The target is a ubiquitin-like domain-containing protein from Naegleria: MSMYVRIKQFKTTIFLHCDPIDTVLQLKERIKQLLNISEEHQRLYAVVGDDELQNDATLEELKIANDAVLYLTRFNEESQTWENINIPQPASDYDDQNEEED

The starting binder is an antibody Fv, with heavy and light chains each numbered sequentially: VH: QVQLVQSGAEVKKPGASVKVSCRASGYTFLLYFISWVRQAPGQGLEWMGWIAAYRGYADYSQKLQGRVTMTTDTSTNTVYMELRTLQSDDTAVYYCARQPIIYDDDSDYNGLDVWGQGTTVTVSS VL: DVVMTQSPLSLPVTLGQPASISCRSSQSFDNEDDGYYFNWFQQGPGQSPRRLIYKVSNRASGVPDRFSGSGSGTDFTLKISRVEAEDVGVYYCMQDLQLPFTFGGGTKVEIK

Predicted starting complex, target first:
């Protein structure tokens, strides 16, 4: 049986099936298929405020469990800057406090 | 026009299997799950599971785990739901309904927005 | 599993009068996004269900403005401001926040 993660970007959520042996890059490839964003224009985070997840790491190595939330930021080609993690506040406080800024 | 068209009614004996089809049209098949929901006579709605058209990933309700298999055929935009080891309490109308893989608060769409016409499965001796 | 409890189970109403249907969940919809995953469906006699309300309070296309949804946390309400004859049927709340997805037991609306 496969696992899944919830990829959040602001008010958008992608329900993304995966396997524990998948790499972060493989997740980005699937996100590209769904959102048409190239892998190099994606950053994924497990914890708000931590460093971005590295492409060659597996979900298992990162200890990412089934139903985990991962945060996606995009490179904004118009402004030539990366988005901040911008997550709505009130209900899931423990997972998204103190979002990273520009 | 977005449509889900299901296969016709089935009559089965206990212990048999049934395979119901759901053919999708009018939208980008890859971007949606198809959920299966059943309704026993005079009863409420029960979610059975779903399958992503993207790569064929499926999740099943624990009650039905081991008896249900869902598959896709992306060349015909069709989902199949097979329920094995049928019992009389599996008698129900079986619906397919689409559900987005991507939820977005700016979208006019969420949840089970389009339903098939239903497929009656009767399990009797 | 998230249990969705509807009340009343049967709701006889007079034409032109308001109606109110409650749905309570066994888990709180605490996140700001959790409302995305709360829906109401209407099923007329002999028909497939159709989506009535999504995201707690958004009317689906073609749904009259006499229908409104509200709520947060564990308590959600569907209101019909003036019941009409075509509103007869069974109404279901549903959560698709957490697998397995679950429906309420239904509220049968009928004209008395």
């Amino acid at each position: 049986m496969s696992m899944y993660v919830r990829i959040k970007q602001f008010k958008t959520t992608i329900f993304l099936h995966c396997d524990p042996i998948d790499t972060v890059l493989q997740l980005k490839e699937r996100i590209k298929q769904l959102l048409n964003i190239s892998e190099e224009h994606q950053r994924l985070y497990a914890v708000v405020g931590d460093d971005e997840l590295q492409n060659d790491a597996t979900l298992e190595e990162l200890k990412i469990a089934n139903d985990a939330v991962l945060y996606l930021t995009r490179f904004n080609e118009e402004s030539q800057t990366w988005e901040n993690i911008n997550i709505p506040q009130p209900a899931s406080d423990y997972d998204d406090q103190n979002e990273e800024e520009d | 026009q977005v449509q889900l068209v299901q296969s016709g009614a089935e009559v089965k004996k206990p212990g048999a299997s049934v395979k119901v089809s759901c053919r999708a049209s009018g939208y980008t098949f890859l971007l949606y799950f198809i959920s299966w929901v059943r309704q026993a006579p005079g009863q409420g709605l029960e979610w059975m599971g779903w399958i992503a058209a993207y790569r064929g990933y499926a999740d099943y309700s624990q009650k039905l785990q081991g008896r249900v298999t869902m598959t896709t055929d992306t060349s015909t935009n069709t989902v199949y739901m097979e329920l094995r080891t049928l019992q009389s309490d599996d008698t129900a109308v079986y619906y397919c309904a689409r559900q987005p893989i991507i939820y977005d608060d700016d979208s006019d769409y969420n949840g089970l927005d389009v339903w098939g016409q239903g497929t009656t499965v009767t399990v009797s001796s | 599993d998230v249990v969705m409890t509807q009340s009343p189970l049967s709701l006889p109403v007079t034409l032109g009068q308001p109606a109110s249907i409650s749905c309570r969940s066994s888990q709180s919809f605490d996140n700001e996004d959790d409302g995305y995953y709360f829906n109401w469906f209407q099923q007329g006699p002999g028909q497939s269900p159709r989506r009535l309300i999504y995201k707690v309070s958004n009317r689906a296309s073609g749904v009259p403005d006499r229908f409104s949804g509200s709520g947060s946390g564990t308590d959600f309400t569907l209101k019909i401001s003036r019941v009409e004859a075509e509103d007869v049927g069974v109404y279901y709340c549903m959560q698709d926040l957490q697998l397995p997805f679950t429906f309420g037991g239904g509220t049968k609306v009928e004209i008395k």

The site combines the target's strand from Thr13 to His17, neighbouring Tyr4, Arg6 and Lys8, and a helix carrying Arg30 and Leu34. The heavy chain's CDR-H3 loop pairs backbone to backbone with that strand. All structures and binding outcomes here come from computation, with nothing measured. Each variant is compared with the baseline, the best design so far.

## Light Tyr37 to Gln

Light Tyr37, in CDR-L1, only grazes the target's Thr13. Should swapping it for Gln weaken binding? No, it is predicted to bind better, and it becomes the baseline. Gln37 makes no lasting target contact, so the contacts don't explain the gain.

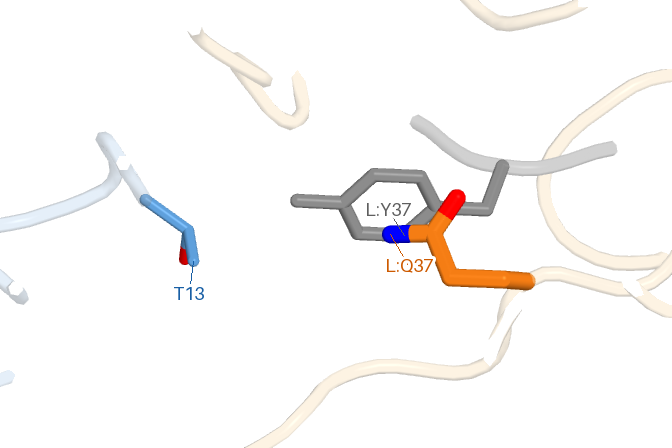
Light Tyr37 to Gln near Thr13, with the old side chain gray, the new one orange and target residues blue. The close-ups each come from a single predicted structure, whose polar contacts are dashed; the discussion ignores those that don't recur across predictions.

## Heavy Tyr57 to His

Heavy Tyr57, in CDR-H2, rests against the target's His17 and hydrogen-bonds to Arg30. Is a swap to His harmful? Yes, predicted binding falls sharply. His57 keeps the His17 contact but loses the bond to Arg30, and the binder shifts, pulling light Leu99 off the target's Tyr4. In these surroundings, the shorter side chain may lack the necessary reach.

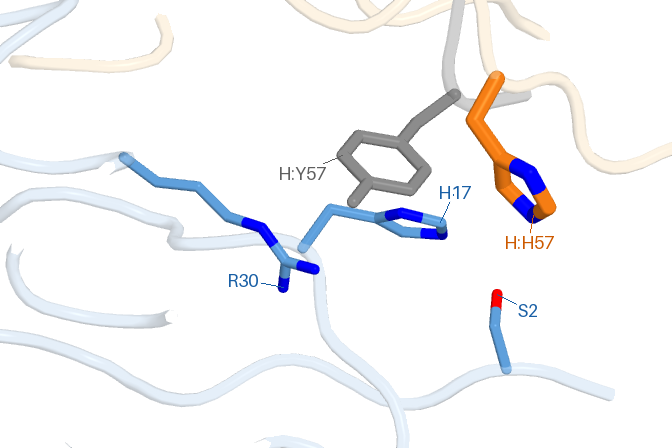
Heavy Tyr57 to His, with target Ser2, His17 and Arg30.

## Light Asp96 to Thr

Light Asp96, in CDR-L3, has no steady contact with the target. Which way does binding move with Thr here? Downward, in the prediction. Thr96 brushes the target's Arg6 and the pose changes. Losing a negative charge near that arginine could matter, though the contacts give no clear cause.

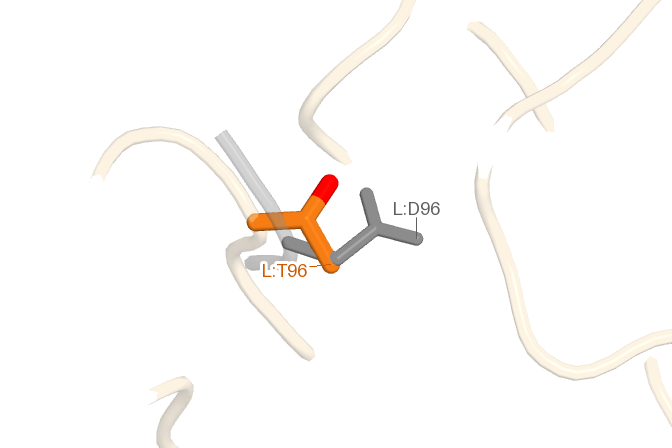
Light Asp96 to Thr, with the old binder laid onto the new pose and no target residue close enough to draw.

## Heavy 57 and 105, light 59 and 99

Suppose we swap heavy Tyr57 to Lys, heavy Asp105 to Leu, light Arg59 to Gly and light Leu99 to Gln. On the target, Tyr57 touches His17 and Arg30, Asp105 grazes Lys11, Arg59 forms a salt bridge with Asp102, and Leu99 lies against Met1, Tyr4 and Phe15. What happens?

Binding is expected to weaken. In a shifted pose, Lys57 pairs with the target's Asp19 and Leu105 meets Thr13 and Phe15, but Gly59 loses the salt bridge and Gln99 only skims Ser2. Heavy Leu31, Trp50 and Ile101 also lose hydrophobic contacts. The losses may outweigh the gains, but no single swap can be blamed.

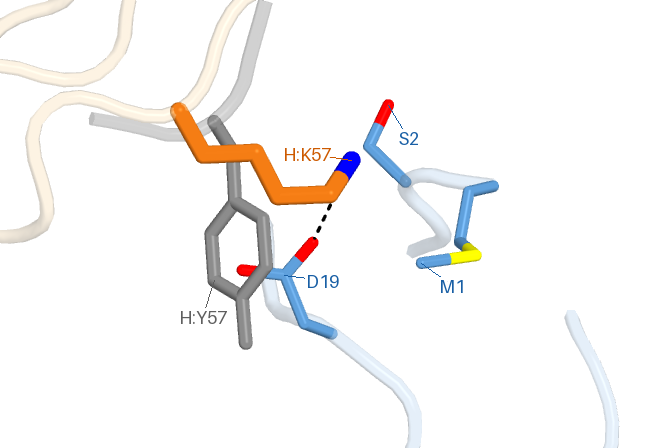
Heavy Tyr57 to Lys, with target Met1, Ser2 and Asp19 and the old binder laid onto the new pose.

## Heavy 30, 55, 57 and 113

This variant swaps heavy Leu30 to Lys, Arg55 to Asp, Tyr57 to His and Asp113 to Ala. Leu30 grazes the target's Leu34, Arg55 sits against the like-charged Arg30, Tyr57 touches His17 and Arg30, and Asp113 has no steady partner. Does it bind better or worse?

Better, by prediction, and all these swaps join the baseline. The pose shifts, Lys30 hydrogen-bonds to the backbone of the target's Gln33, and Asp55 bonds to His17. His57 leans on His17 and bonds to Ser2, while Ala113 stays out of contact. Removing the repulsion from Arg30 plausibly helps, but the credit belongs to the group. His57 fared badly alone, so its effect seems to depend on its company.

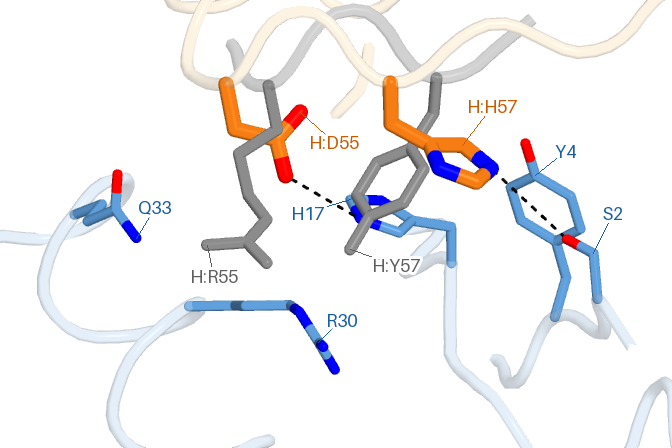
Heavy Tyr57 to His and Arg55 to Asp, with target Ser2, Tyr4, His17, Arg30 and Gln33.

## Heavy Ile102 to Phe

Heavy Ile102, in CDR-H3, nestles against the target's Ile14 and Leu34. Does Phe leave binding unchanged? No, predicted binding drops steeply, and the binder has no reliable placement on the target. The ring may be too bulky for this spot between strand and helix.

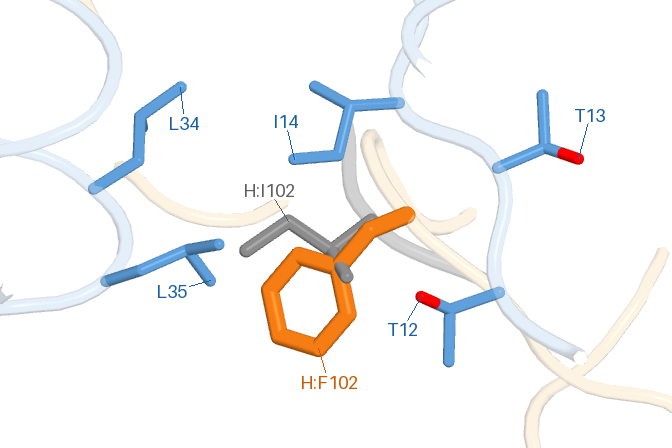
Heavy Ile102 to Phe, with target Thr12, Thr13, Ile14, Leu34 and Leu35.

## Heavy Lys30 to Leu

Heavy Lys30, in CDR-H1, hydrogen-bonds to the backbone of the target's Gln33. Should going back to Leu weaken binding? Yes, the prediction is far worse. Leu30 cannot make that bond and only brushes Leu34, and heavy Asp106 loses its salt bridge to the target's Lys11 as the pose moves. This reversal isolates Lys30 as important to the baseline, probably as an anchor on the helix.

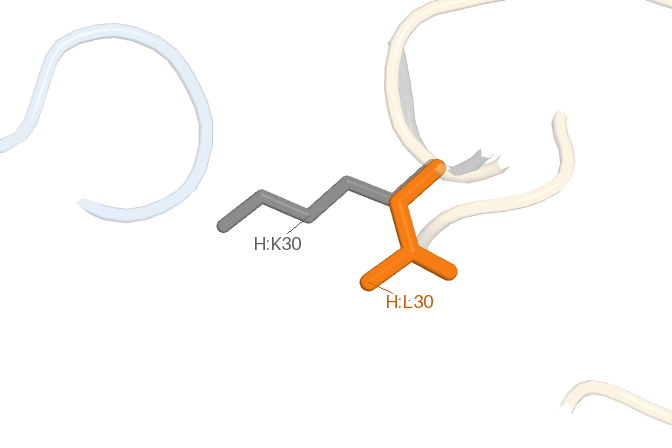
Heavy Lys30 to Leu, with the old binder laid onto the new pose and no target residue close enough to draw.

## Heavy Asp106 to Ser

Heavy Asp106, in CDR-H3, forms that salt bridge with the target's Lys11. Is Ser harmful here? No, it is predicted to be about neutral, and the baseline keeps Asp. Ser106 has no steady contact, which suggests the bridge adds little. Exposed charge pairs often do, because water competes for both partners.

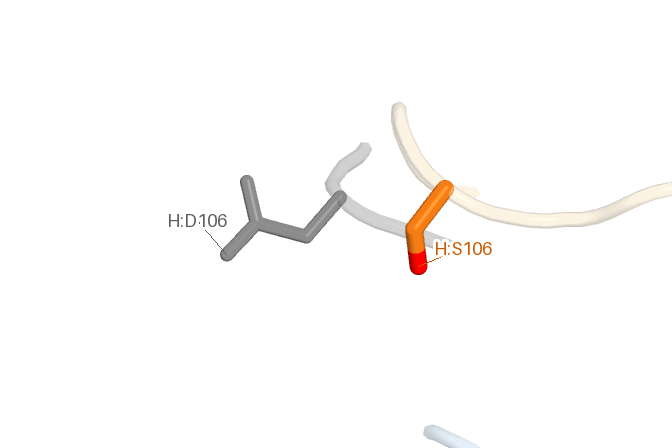
Heavy Asp106 to Ser, with the old binder laid onto the new pose and no target residue close enough to draw.

## Heavy Phe33 to Val

Heavy Phe33, in CDR-H1, lies against the target's Phe15. Which way does Val move binding? Far downward, in the model. Val33 loses Phe15 and merely grazes His17. It is still hydrophobic, but probably too small to replace the contact between aromatic rings.

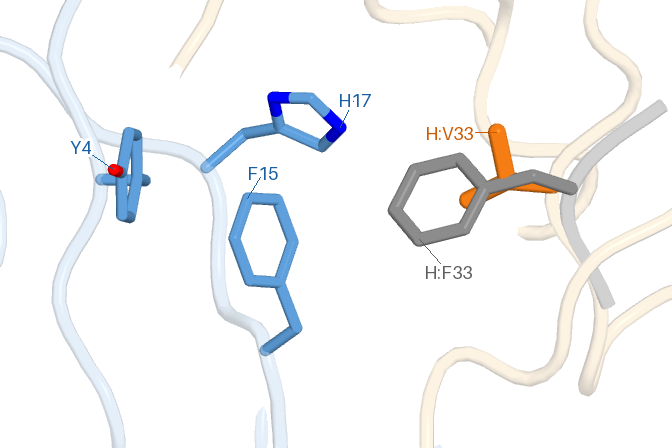
Heavy Phe33 to Val, with target Tyr4, Phe15 and His17.

## Heavy Tyr54 to Val

Heavy Tyr54, in CDR-H2, hydrogen-bonds to the target's His17 and presses against it, Gln33 and Leu34. What happens if it becomes Val? Binding is expected to weaken. Val54 keeps Gln33 and Leu34 but lets go of His17, suggesting that this position needs to span helix and strand.

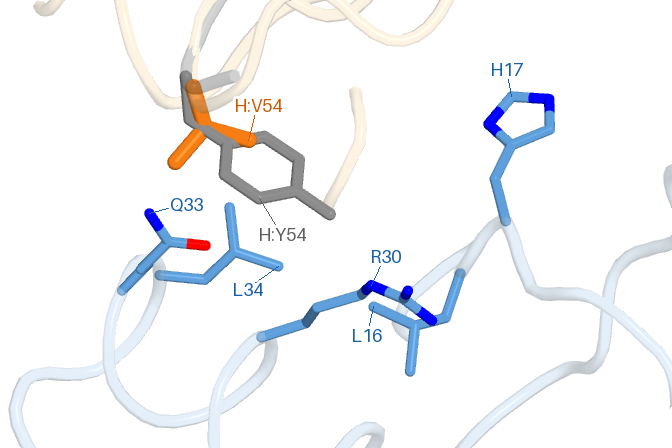
Heavy Tyr54 to Val, with target Leu16, His17, Arg30, Gln33 and Leu34.

## Heavy 59, 101, 103 and 105

Here heavy Asp59 goes to Phe, Ile101 to Lys, Tyr103 to Gly and Asp105 to Glu. Asp59 hydrogen-bonds to the target's Tyr4. The others pair with the backbone of Phe15, Thr13 and Lys11 respectively, and Ile101 also touches Leu34. Is the variant better or worse?

It is predicted to be far worse, with no dependable pose. A charge beside Leu34 and a flexible glycine in the paired segment could both disturb CDR-H3, but the effects cannot be separated.

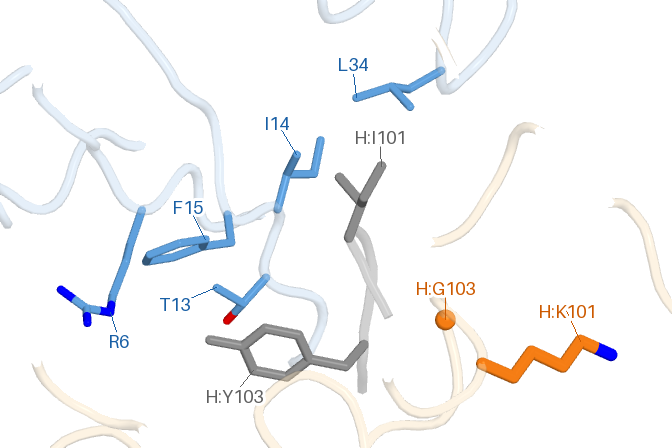
Heavy Tyr103 to Gly and Ile101 to Lys, laid onto the earlier design's pose, with target Arg6, Thr13, Ile14, Phe15 and Leu34.

## Heavy Tyr103 to Arg

Heavy Tyr103 rests on the target's Thr13 and shares a backbone hydrogen bond with it. Does Arg leave binding unchanged? No, predicted binding goes down. The backbone bond survives, but Arg103 gives up the packing and brings a positive charge close to the target's Arg6. Repulsion is a likely cause.

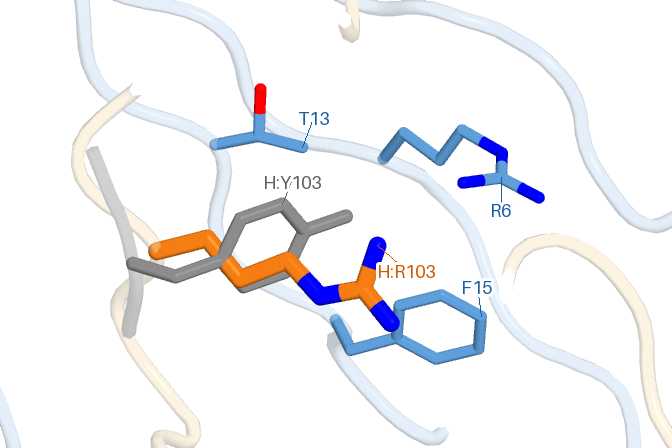
Heavy Tyr103 to Arg, with target Arg6, Thr13 and Phe15.

## Heavy 31, 101 and 106, light 33

This variant swaps heavy Leu31 to Pro, heavy Ile101 to Asp, heavy Asp106 to Asn and light Asp33 to Ser. Leu31 and Ile101 touch the target's Leu34, Ile101 also pairs with Phe15's backbone, Asp106 bridges to Lys11, and Asp33 has no steady contact. Should binding suffer?

Yes, the prediction is much worse, and the complex cannot be modelled with confidence. Disrupting the hydrophobic cover over Leu34 is a plausible cause, though no swap is isolated.

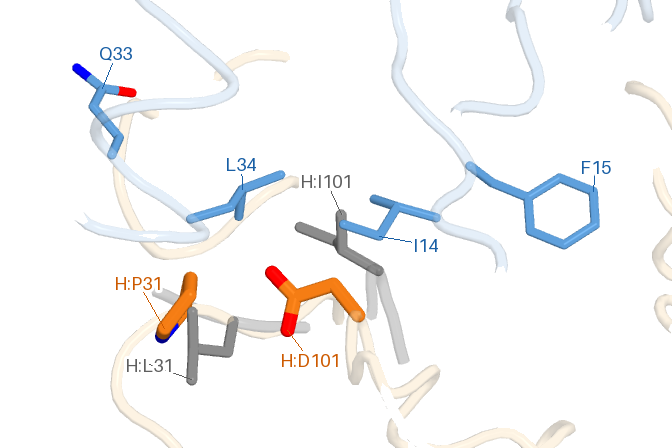
Heavy Ile101 to Asp and Leu31 to Pro, with target Ile14, Phe15, Gln33 and Leu34.

## Heavy Ile102 to Gln

Heavy Ile102 still sits against the target's Ile14 and Leu34. Is Gln harmful here? Yes, severely so in the prediction. Gln102 touches Thr12 and Ile14 but loses Leu34. Together with the Phe result, this suggests the spot wants a side chain that is both nonpolar and compact.

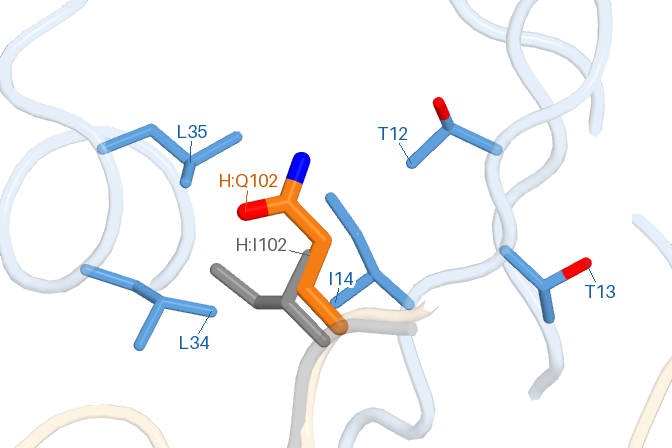
Heavy Ile102 to Gln, with target Thr12, Thr13, Ile14, Leu34 and Leu35.

## Heavy Tyr54 to Asn

Heavy Tyr54 links the target's His17 with Gln33 and Leu34. Which way does binding go with Asn? Sharply downward, as modelled. Asn54 holds only Leu34, and heavy His57 loses its bond to the target's Ser2. Asn can form hydrogen bonds, but is apparently too short to make this one to His17.

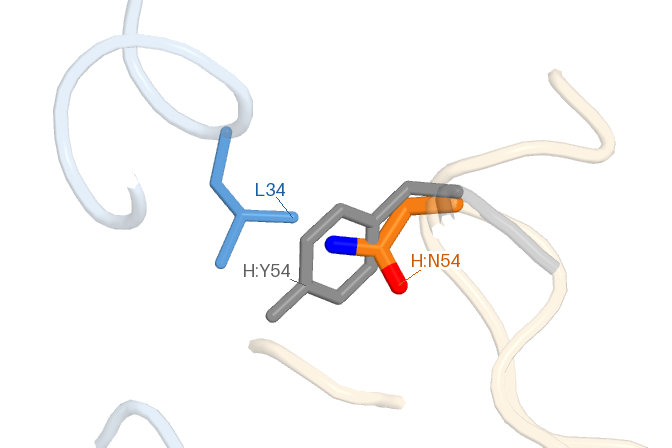
Heavy Tyr54 to Asn, with target Leu34 and the old binder laid onto the new pose.

## Heavy Tyr103 to Glu

Suppose heavy Tyr103, with its packing and backbone bond to the target's Thr13, becomes Glu. What happens? Binding is expected to improve, and this variant becomes the baseline. The backbone bond stays and the pose shifts, bringing heavy Trp47 and Asp59 against the target's Met1, with Asp59 also bonding to Ser2's backbone. Since Arg fared worse here, negative charge may suit nearby Arg6, although Glu103 forms no salt bridge with it.

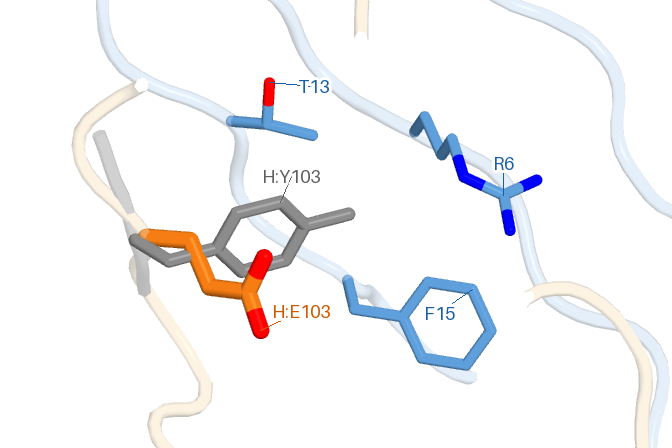
Heavy Tyr103 to Glu, with target Arg6, Thr13 and Phe15.

## Heavy Tyr54 to Leu

Heavy Tyr54 now bonds to the target's His17 and lies along Arg30, Gln33 and Leu34. Would Leu bind better or worse? Far worse, by prediction. Leu54 keeps only Gln33 and Leu34. Heavy Asp55 also loses its bond to His17, and light Asp34 its salt bridge to the target's Lys8. Like Val and Asn, Leu seems unable to match tyrosine's reach and hydroxyl group.

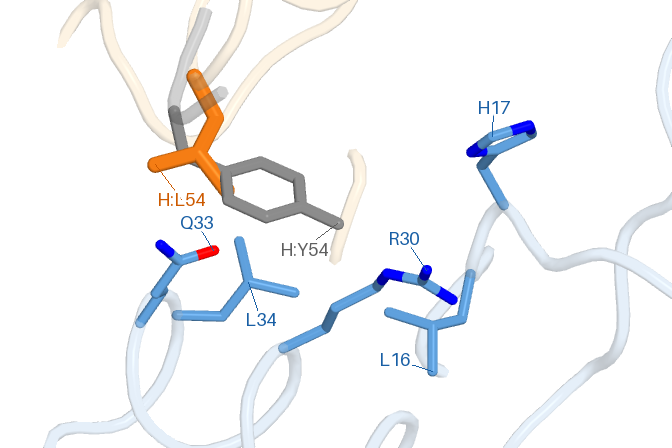
Heavy Tyr54 to Leu, with target Leu16, His17, Arg30, Gln33 and Leu34.

## What this target wants

The best design carries light Gln37 and heavy Lys30, Asp55, His57, Glu103 and Ala113. It is predicted to bind far better than the start, with a confidently modelled interface: VH: QVQLVQSGAEVKKPGASVKVSCRASGYTFKLYFISWVRQAPGQGLEWMGWIAAYDGHADYSQKLQGRVTMTTDTSTNTVYMELRTLQSDDTAVYYCARQPIIEDDDSDYNGLAVWGQGTTVTVSS VL: DVVMTQSPLSLPVTLGQPASISCRSSQSFDNEDDGYQFNWFQQGPGQSPRRLIYKVSNRASGVPDRFSGSGSGTDFTLKISRVEAEDVGVYYCMQDLQLPFTFGGGTKVEIK

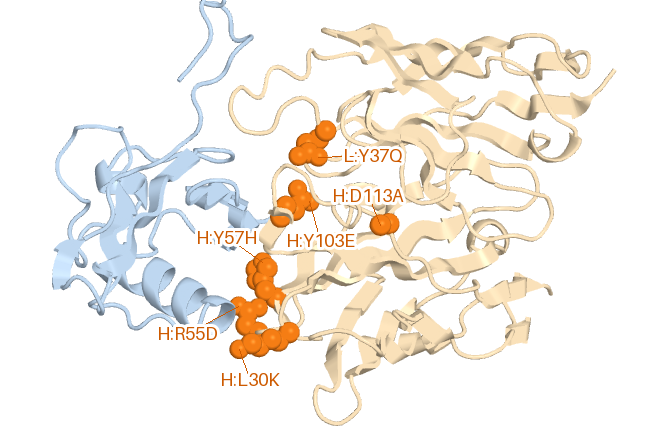
The final complex, with the target pale blue, the binder pale orange and side chains that differ from the start as orange spheres.

The predictions favor a CDR-H3 whose heavy residues 101, 103 and 105 pair with the target's backbone at Phe15, Thr13 and Lys11. Around it, they favor compact, nonpolar Ile at heavy 102 against Ile14, aromatic Phe at heavy 33 against Phe15, Tyr at heavy 54 spanning His17 and the helix, and Lys at heavy 30 bonding to Gln33's backbone.

Acidic residues appear to suit the area around the target's Arg6 and Lys8, with Glu favored at heavy 103 and Asp at light 96. Heavy Asp55 and His57 are supported only as part of a group, while the salt bridge from heavy Asp106 looks dispensable. Heavy Leu31 and Ile101 over Leu34, and light Leu99 on Met1 and Tyr4, seem worth keeping, though they were only changed in combinations.

The predictions argue against smaller side chains at heavy 33 and 54, bulky or polar ones at heavy 102, and positive charge at heavy 103.